We start from a 76-residue minibinder that sits with a strand, a helix and nearby loops against its target, a cupin from Cyanobacteriota.

Here is the target: MIQGRATQGQDWMVADDGQVQACTTPRQWDLLETPYHFHRFLTQVEDVLKKSLNEYDCLPAIRHLVRKLALNSYWLQTQHPKLSTLSDVAIQTLYNEIGYPLTVQTNTYPPGMVSPIHNHGTWGVVTLLKGEEKNTFWQHTPTQAFKDKLTPVGEKIFRPGDVISFSPGAIHCVEAVGSTPLVTFNLYGETHSKDRFKFDPKTHQAKNF

And here is the starting design: GTSTPEWADVEVKVRRDKDGDVSLAISYTTKHGGRRETVYVESDPSFDLDDLDALLRDMFAVSVDEVDLEFFSEDN

The two are predicted to dock like this:
């Protein structure tokens, strides 16, 4: 029996100010009769990025390619990094190309794990393969006394089928909710550690990481 | 009909470490001339050539018979 796949997730964009916006999601054309292979995905991502001087204008197309991969790749749906402890993220690096600094990885988070409040210093596209991910969003709201003060903006739980894009300055905190591990597929542009910060809301300070 | 190659020269390097984990490095030349590599670590001791063949077919549209397969000694 061939079972049809129905996607119920949505595309999202998270802006620098923490605003989360639902995006158009053209799902009918993502279901293929044959696998969507990883080498083709990587080539198409590069082709999209080469066409534009402004990488965040590419995010709708990149989200489409990530959704297409997640829906049409058996290996990605079934082969996830295994946790060796309940205190550490398990990471499978999927990309290593000399001279082109994309980050592509699948992560497994222990249940209940909470990330630092952080940005990425580059654009990102994430989709959930298993589990649920609670995001809290923050806006950088400096005052005279506290140059790195944050203001909470909102929160949202993402589920398998959601594809989330992030502007380089988007600030969030991620929690693996529920009793099962959270598994994500992650694609980021070039990581610049000097533009990547974690934030402490109690002290109103930021640090590179 | 004809097909346009999207990649070439697929190599698979297999390494087993002292903990019994199998590390797979799958590399290929893209249609743009660059060299890409995907790395897997497999801790299931039952992972065999049939499993590798299935993975290569799923990820890269090739069989084990179509790749340059190379095994390395353990690091003990």
């Amino acid at each position: 029996m061939i079972q049809g796949r129905a996607t119920q997730g949505q595309d999202w964009m998270v802006a620098d100010d923490g605003q989360v916006q639902a995006c158009t999601t053209p799902r009918q054309w993502d279901l293929l009769e044959t696998p969507y292979h990883f080498h083709r995905f990587l080539t198409q991502v590069e082709d999209v990025l080469k066409k534009s001087l402004n990488e965040y204008d590419c995010l709708p197309a990149i989200r489409h390619l990530v959704r297409k991969l997640a829906l049409n790749s058996y290996w990605l749906q079934t082969q996830h990094p295994k946790l060796s402890t309940l205190s550490d993220v398990a990471i499978q690096t999927l990309y290593n190309e000399i001279g082109y600094p994309l980050t592509v990885q699948t992560n497994t988070y222990p249940p209940g794990m909470v990330s630092p409040i952080h940005n990425h210093g580059t654009w990102g596209v994430v989709t959930l393969l298993k589990g649920e991910e609670k995001n809290t969003f923050w806006q950088h709201t400096p005052t005279q006394a506290f140059k790195d003060k944050l203001t909470p903006v909102g929160e949202k739980i993402f589920r398998p089928g959601d594809v989330i894009s992030f502007s380089p300055g988007a600030i969030h905190c991620v929690e693996a909710v529920g009793s099962t591990p959270l598994v994500t597929f992650n694609l980021y542009g070039e990581t610049h550690s000097k533009d990547r910060f974690k934030f402490d809301p109690k002290t109103h300070q930021a640090k590179n990481f | 009909g004809t097909s346009t190659p999207e990649w070439a020269d697929v190599e698979v390097k297999v390494r087993r470490d002292k903990d019994g984990d199998v590390s797979l490095a799958i590399s290929y030349t893209t249609k743009h001339g660059g060299r890409r590599e995907t790395v897997y670590v497999e801790s299931d001791p039952s992972f065999d050539l049939d499993d590798l063949d299935a993975l290569l077919r799923d990820m890269f549209a090739v069989s084990v018979d179509e790749v340059d397969l190379e095994f390395f000694s353990e690091d003990n």

Every structure and outcome we discuss is computed rather than measured.

On the binder's third strand, Arg36 forms salt bridges with target Glu46 and Glu97. From the binder's helix, Asp58 and Met59 lean on target Trp75, while binder Trp7, Tyr28 and Phe60 gather around target His39. Each mutant is made from the best design so far, which we call the template.

## Mutant 1: H32D

H32D is inferior by the score, so we keep the template. Binder His32, in a loop, hydrogen-bonds to target Asp47, and the mutant cannot be placed reliably. An aspartate facing another aspartate probably brings repulsion.

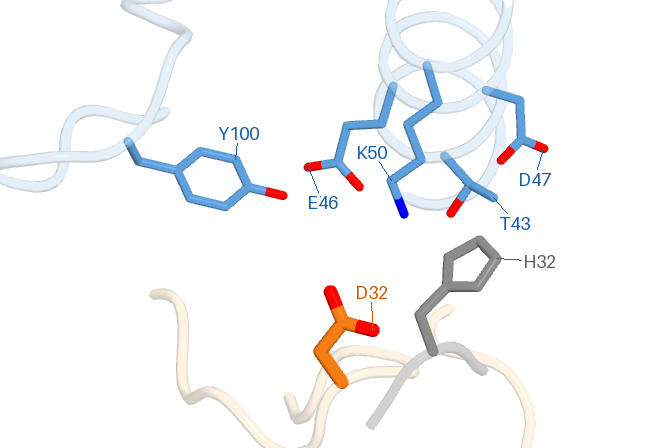
H32D near target Thr43, Glu46 and Asp47, with the old side chain gray, the new one orange and target residues blue. In every panel, a dashed line is a polar contact in that particular model; some don't hold up in repeat predictions, and the text doesn't count them.

## Mutant 2: E37R

With E37R, the modelled interaction gets stronger, and we have a new template. Binder Glu37, on the third strand, pairs its backbone with target Asn96. With arginine the pose shifts: the new side chain lies against target Leu42 and Tyr95, hydrogen-bonds to Thr43 and bridges to Glu46 and Glu97. Binder Arg35 now reaches those acids too. Matching this acidic patch with positive charge seems to outweigh the losses, which include binder His32's hydrogen bond.

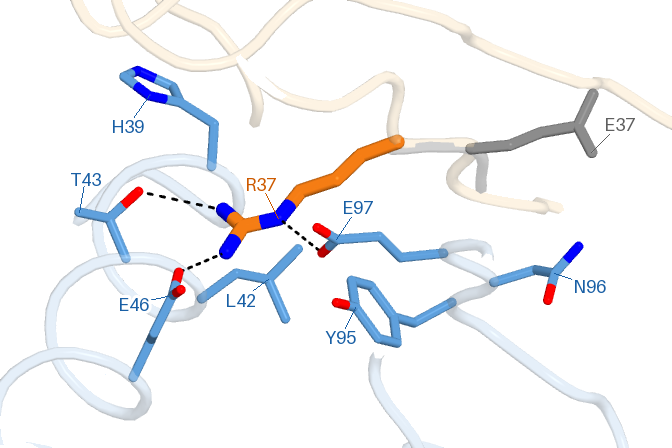
E37R among target Leu42, Glu46, Tyr95 and Glu97.

## Mutant 3: M59F

M59F weakens the modelled interaction and is dropped. In the binder's helix, phenylalanine keeps methionine's contacts with target Phe38 and Trp75 and adds Leu94. Meanwhile, binder Arg35 and Arg37 lose contacts with target Glu97. The rigid ring may fit less comfortably than flexible methionine, though the contacts leave the cause open.

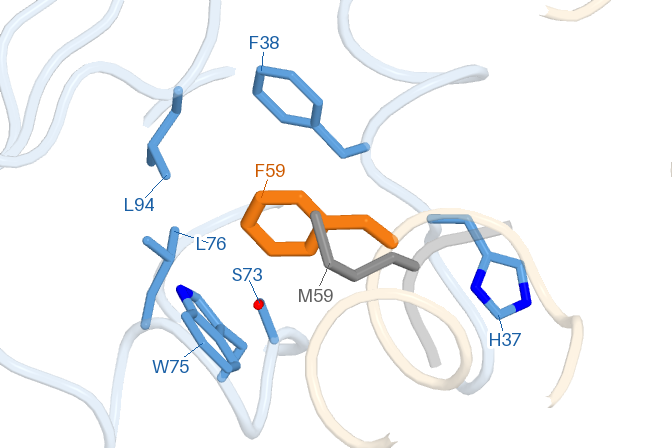
M59F beside target Phe38, Trp75 and Leu94.

## Mutant 4: V39I

V39I is about level by the score, and valine stays. On the binder's third strand, Val39 touches target Phe38, and isoleucine also reaches His39 and Leu42. That gain may be offset as binder Asp58 loses contacts with target Ser73 and Tyr74.

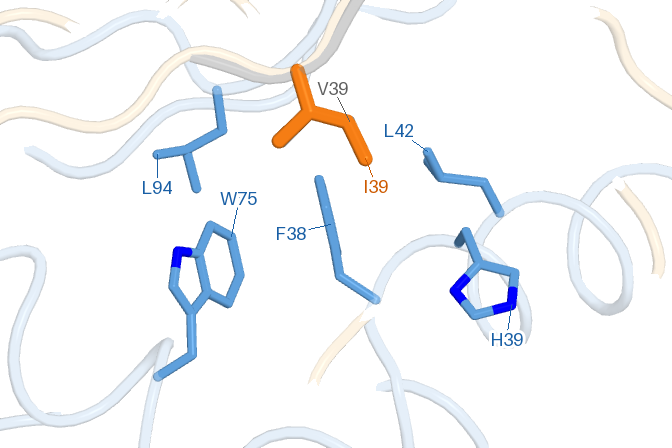
V39I facing target Phe38, His39 and Leu42.

## Mutant 5: R35I

R35I is far inferior by the score, and we set it aside. Binder Arg35, on the third strand, pairs with target Glu46 and Glu97 despite the like charge of nearby Lys50. The mutant has no dependable pose, plausibly because isoleucine offers those acids no partner.

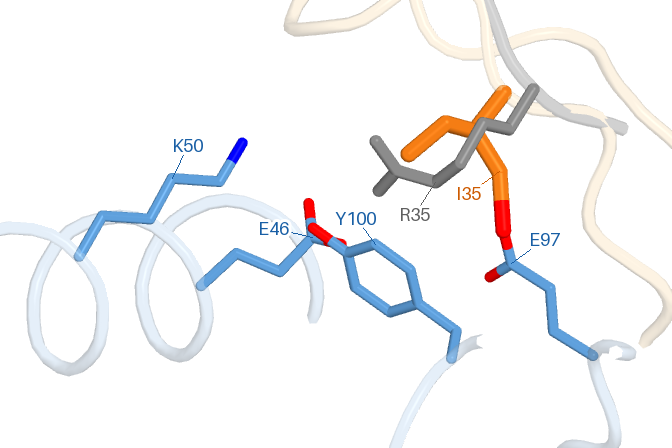
R35I near target Glu46, Lys50 and Glu97.

## Mutant 6: E42H

The modelled interaction gets weaker with E42H, so the template stands. Farther along the same binder strand, glutamate and histidine both rest against target Gln92. The contacts do not explain this result.

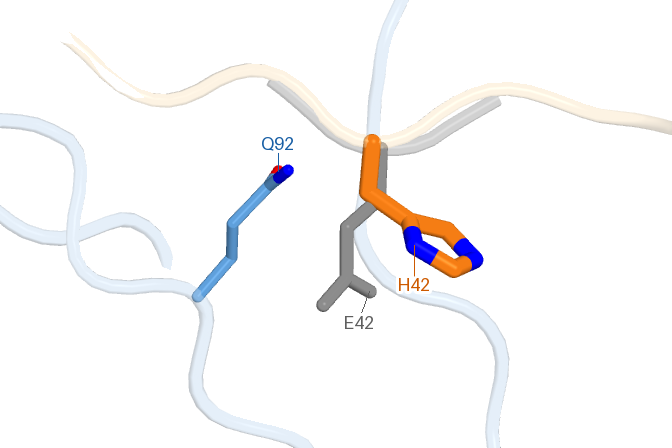
E42H next to target Gln92.

## Mutant 7: R37A

R37A makes the modelled interaction much weaker and is discarded. Binder Arg37 supplies a long chain for target Leu42 and Tyr95 and a charged tip for Glu46 and Glu97. Alanine has neither, which likely explains why no convincing pose emerges.

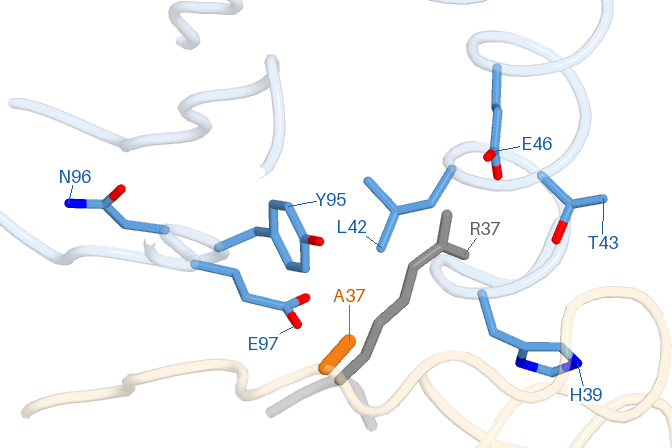
R37A amid target Leu42, Glu46, Tyr95 and Glu97.

## Mutant 8: E6R/V39F

By the score, E6R/V39F is far inferior, and neither mutation stays. In the template, the binder's loop residue Glu6 touches target His39, and its strand residue Val39 touches target Phe38. The mutant's placement is uncertain. Charge reversal or crowding by the ring could be responsible, and we cannot separate them.

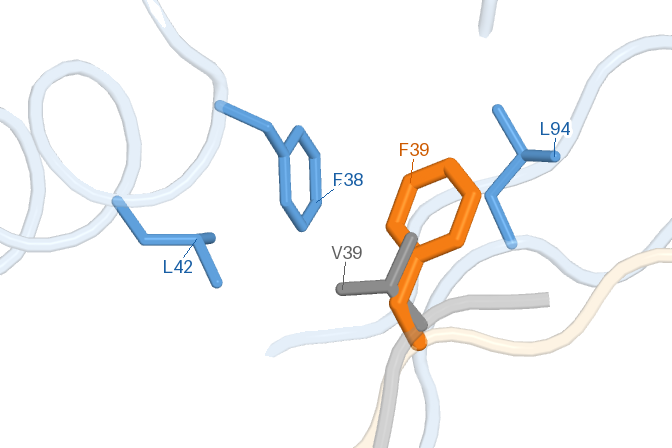
V39F with target Phe38, Leu42 and Leu94.

## Mutant 9: K31R/R37W

With K31R/R37W, the modelled interaction gets far weaker, leaving the template unchanged. Binder Lys31, in a loop, has no lasting target contact, whereas binder Arg37 engages the acidic patch. We have no trustworthy pose to inspect, but R37A suggests that losing this arginine could be enough.

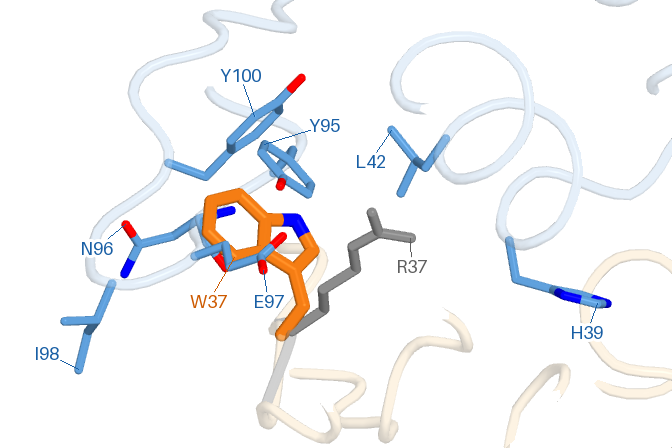
R37W laid onto the template's pose, near target Leu42, Tyr95 and Glu97.

## Mutant 10: Y40R/V41A

Y40R/V41A comes out inferior by the score and is left behind. On the binder's third strand, Arg40 keeps tyrosine's backbone bond to target Leu94 but loses its packing against Leu94, Tyr95 and Asn96. Binder Ala41, like valine, touches target Trp75. Thinner packing is a likely cause, and either mutation may contribute.

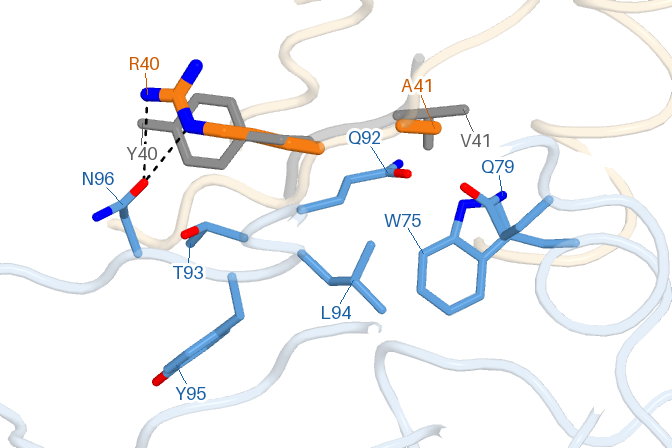
Y40R/V41A alongside target Trp75, Leu94, Tyr95 and Asn96.

## Mutant 11: R37K/E42P

R37K/E42P gives a weaker modelled interaction, so we keep neither. Binder Lys37 holds target Glu46 and Tyr95 but lacks arginine's contacts with Leu42, Thr43 and Glu97. Binder Pro42 still touches target Gln92, while binder Thr38 loses its backbone bond to target Asn96. Lysine's shorter reach and proline's poor fit in strands could both matter.

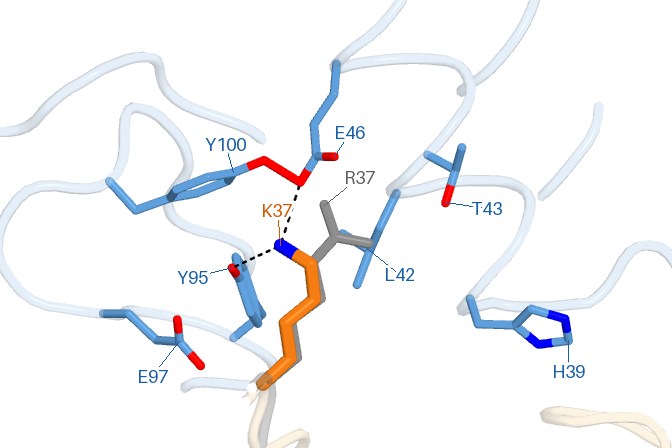
R37K among target Glu46, Tyr95 and Glu97.

## Mutant 12: R36K/R37H

R36K/R37H is greatly inferior by the score and is dropped. In the template, binder Arg36 only grazes target Asn96 and Glu97, while its neighbour Arg37 makes salt bridges. The mutant finds no reliable pose. We might suspect the short, mostly neutral histidine, although its effect is not isolated.

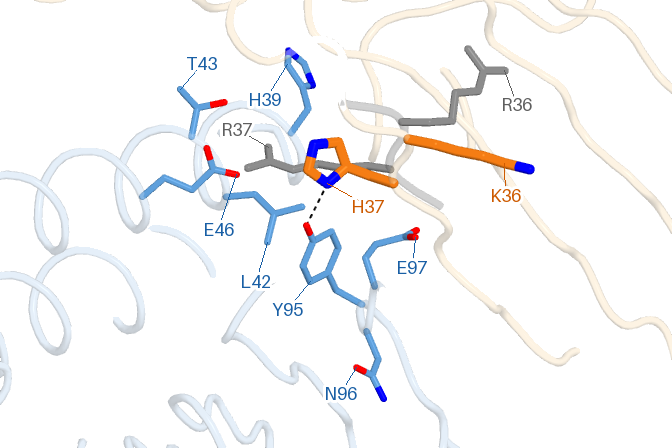
R36K/R37H near target Glu46, Asn96 and Glu97.

## Mutant 13: W7I

W7I is far superior by the score and becomes the template. In this binder loop, isoleucine touches target His39, as tryptophan does. Elsewhere, binder Arg35 gains target Tyr100, and binder Arg37 adds contacts with target His39 and Thr43, while both give up contacts with Glu97. Perhaps the smaller residue lets the binder settle better, but the contacts hardly explain so large a gain.

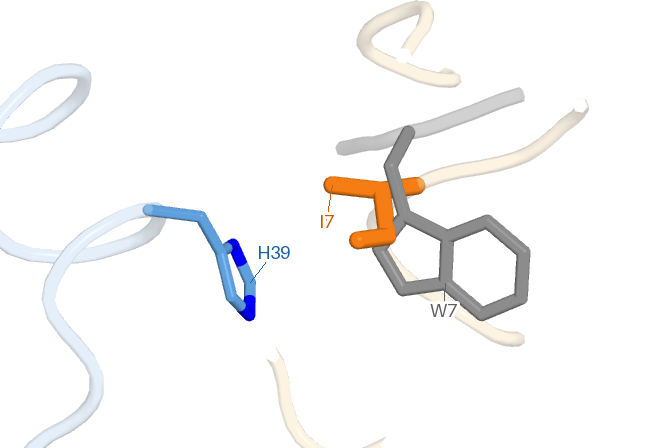
W7I beside target His39.

## Mutant 14: T4N/T30D

T4N/T30D strengthens the modelled interaction, and both mutations enter the template. Binder Thr4, in a loop, has no consistent partner, and Thr30, on the second strand, only brushes target Thr43. Now Asn4 hydrogen-bonds to target His39, Asp30 bonds to target Thr43, and binder His32 regains target Asp47. Together these bonds seem to outweigh placing a negative charge near target Glu46, though neither mutation can take the credit alone.

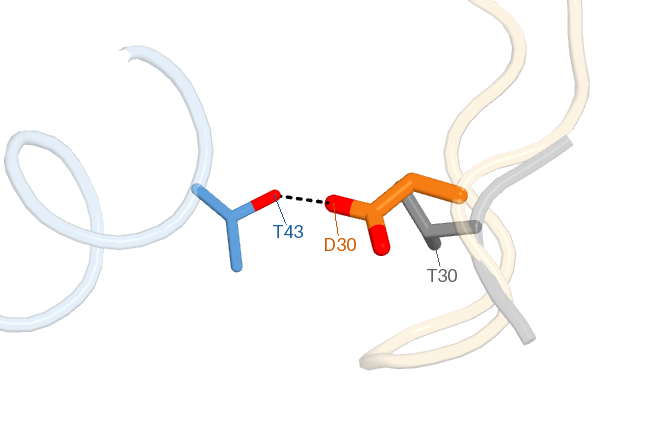
T30D next to target Thr43.

## Mutant 15: R35N/D58F

The modelled interaction gets much weaker with R35N/D58F, and the template holds. Binder Asn35 loses arginine's salt bridge to target Glu46. In the binder's helix, Asp58 hydrogen-bonds to target Ser73 and the backbone of Tyr74 and Trp75. Phenylalanine gives up those bonds and lies against target Phe38, Ser73 and Trp75 in a shifted pose. Either polar loss could be costly.

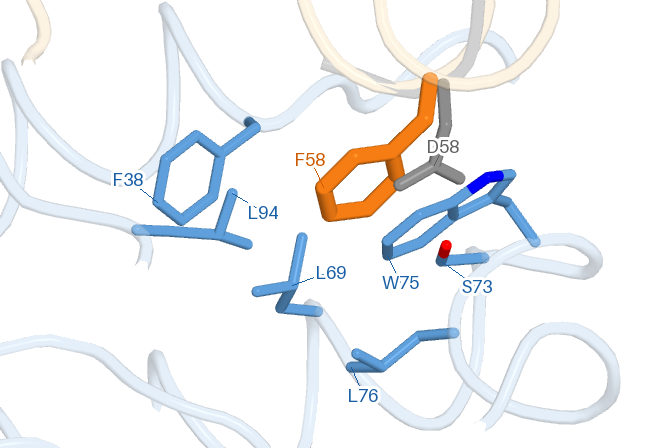
D58F, with the old binder laid onto the new pose, near target Phe38, Ser73 and Trp75.

## Mutant 16: A61H

A61H leaves the modelled interaction about the same, so alanine remains. Either residue in this binder loop rests on target His37, and the ring apparently adds little.

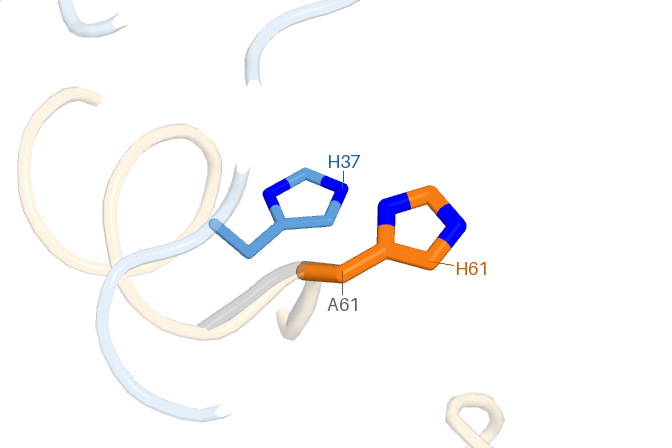
A61H beside target His37.

## What the predictions favor

Our best design carries T4N/W7I/T30D/E37R. It is far superior to the start by the score, and its interface is predicted with confidence.

Its sequence is: GTSNPEIADVEVKVRRDKDGDVSLAISYTDKHGGRRRTVYVESDPSFDLDDLDALLRDMFAVSVDEVDLEFFSEDN

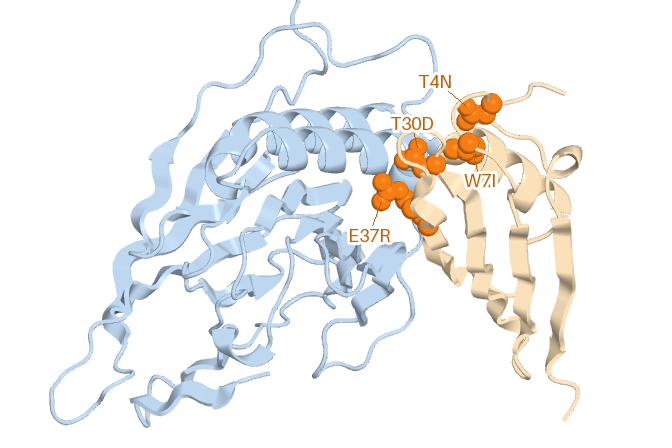
The whole final complex, with the target pale blue, the binder pale orange and side chains that differ from the start as orange spheres.

So what does this target want? The predictions favor arginines at binder positions 35 and 37, both facing target Glu46, with Arg37 also lying along target Leu42 and Tyr95. Beside target His39, they prefer isoleucine to tryptophan at binder position 7. They also favor binder Asn4 and Asp30, taken together, as hydrogen-bond partners for target His39 and Thr43.

The best model keeps binder Tyr40 paired with the target's strand, binder Val39, Val41 and Met59 on the aromatic patch of target Phe38 and Trp75, and binder Asp58 hydrogen-bonded alongside. Extra bulk at binder positions 39, 59 or 61 brings no predicted benefit. The predictions argue against aspartate at 32, histidine at 42 and, above all, giving up the positive charge at 35 or 37.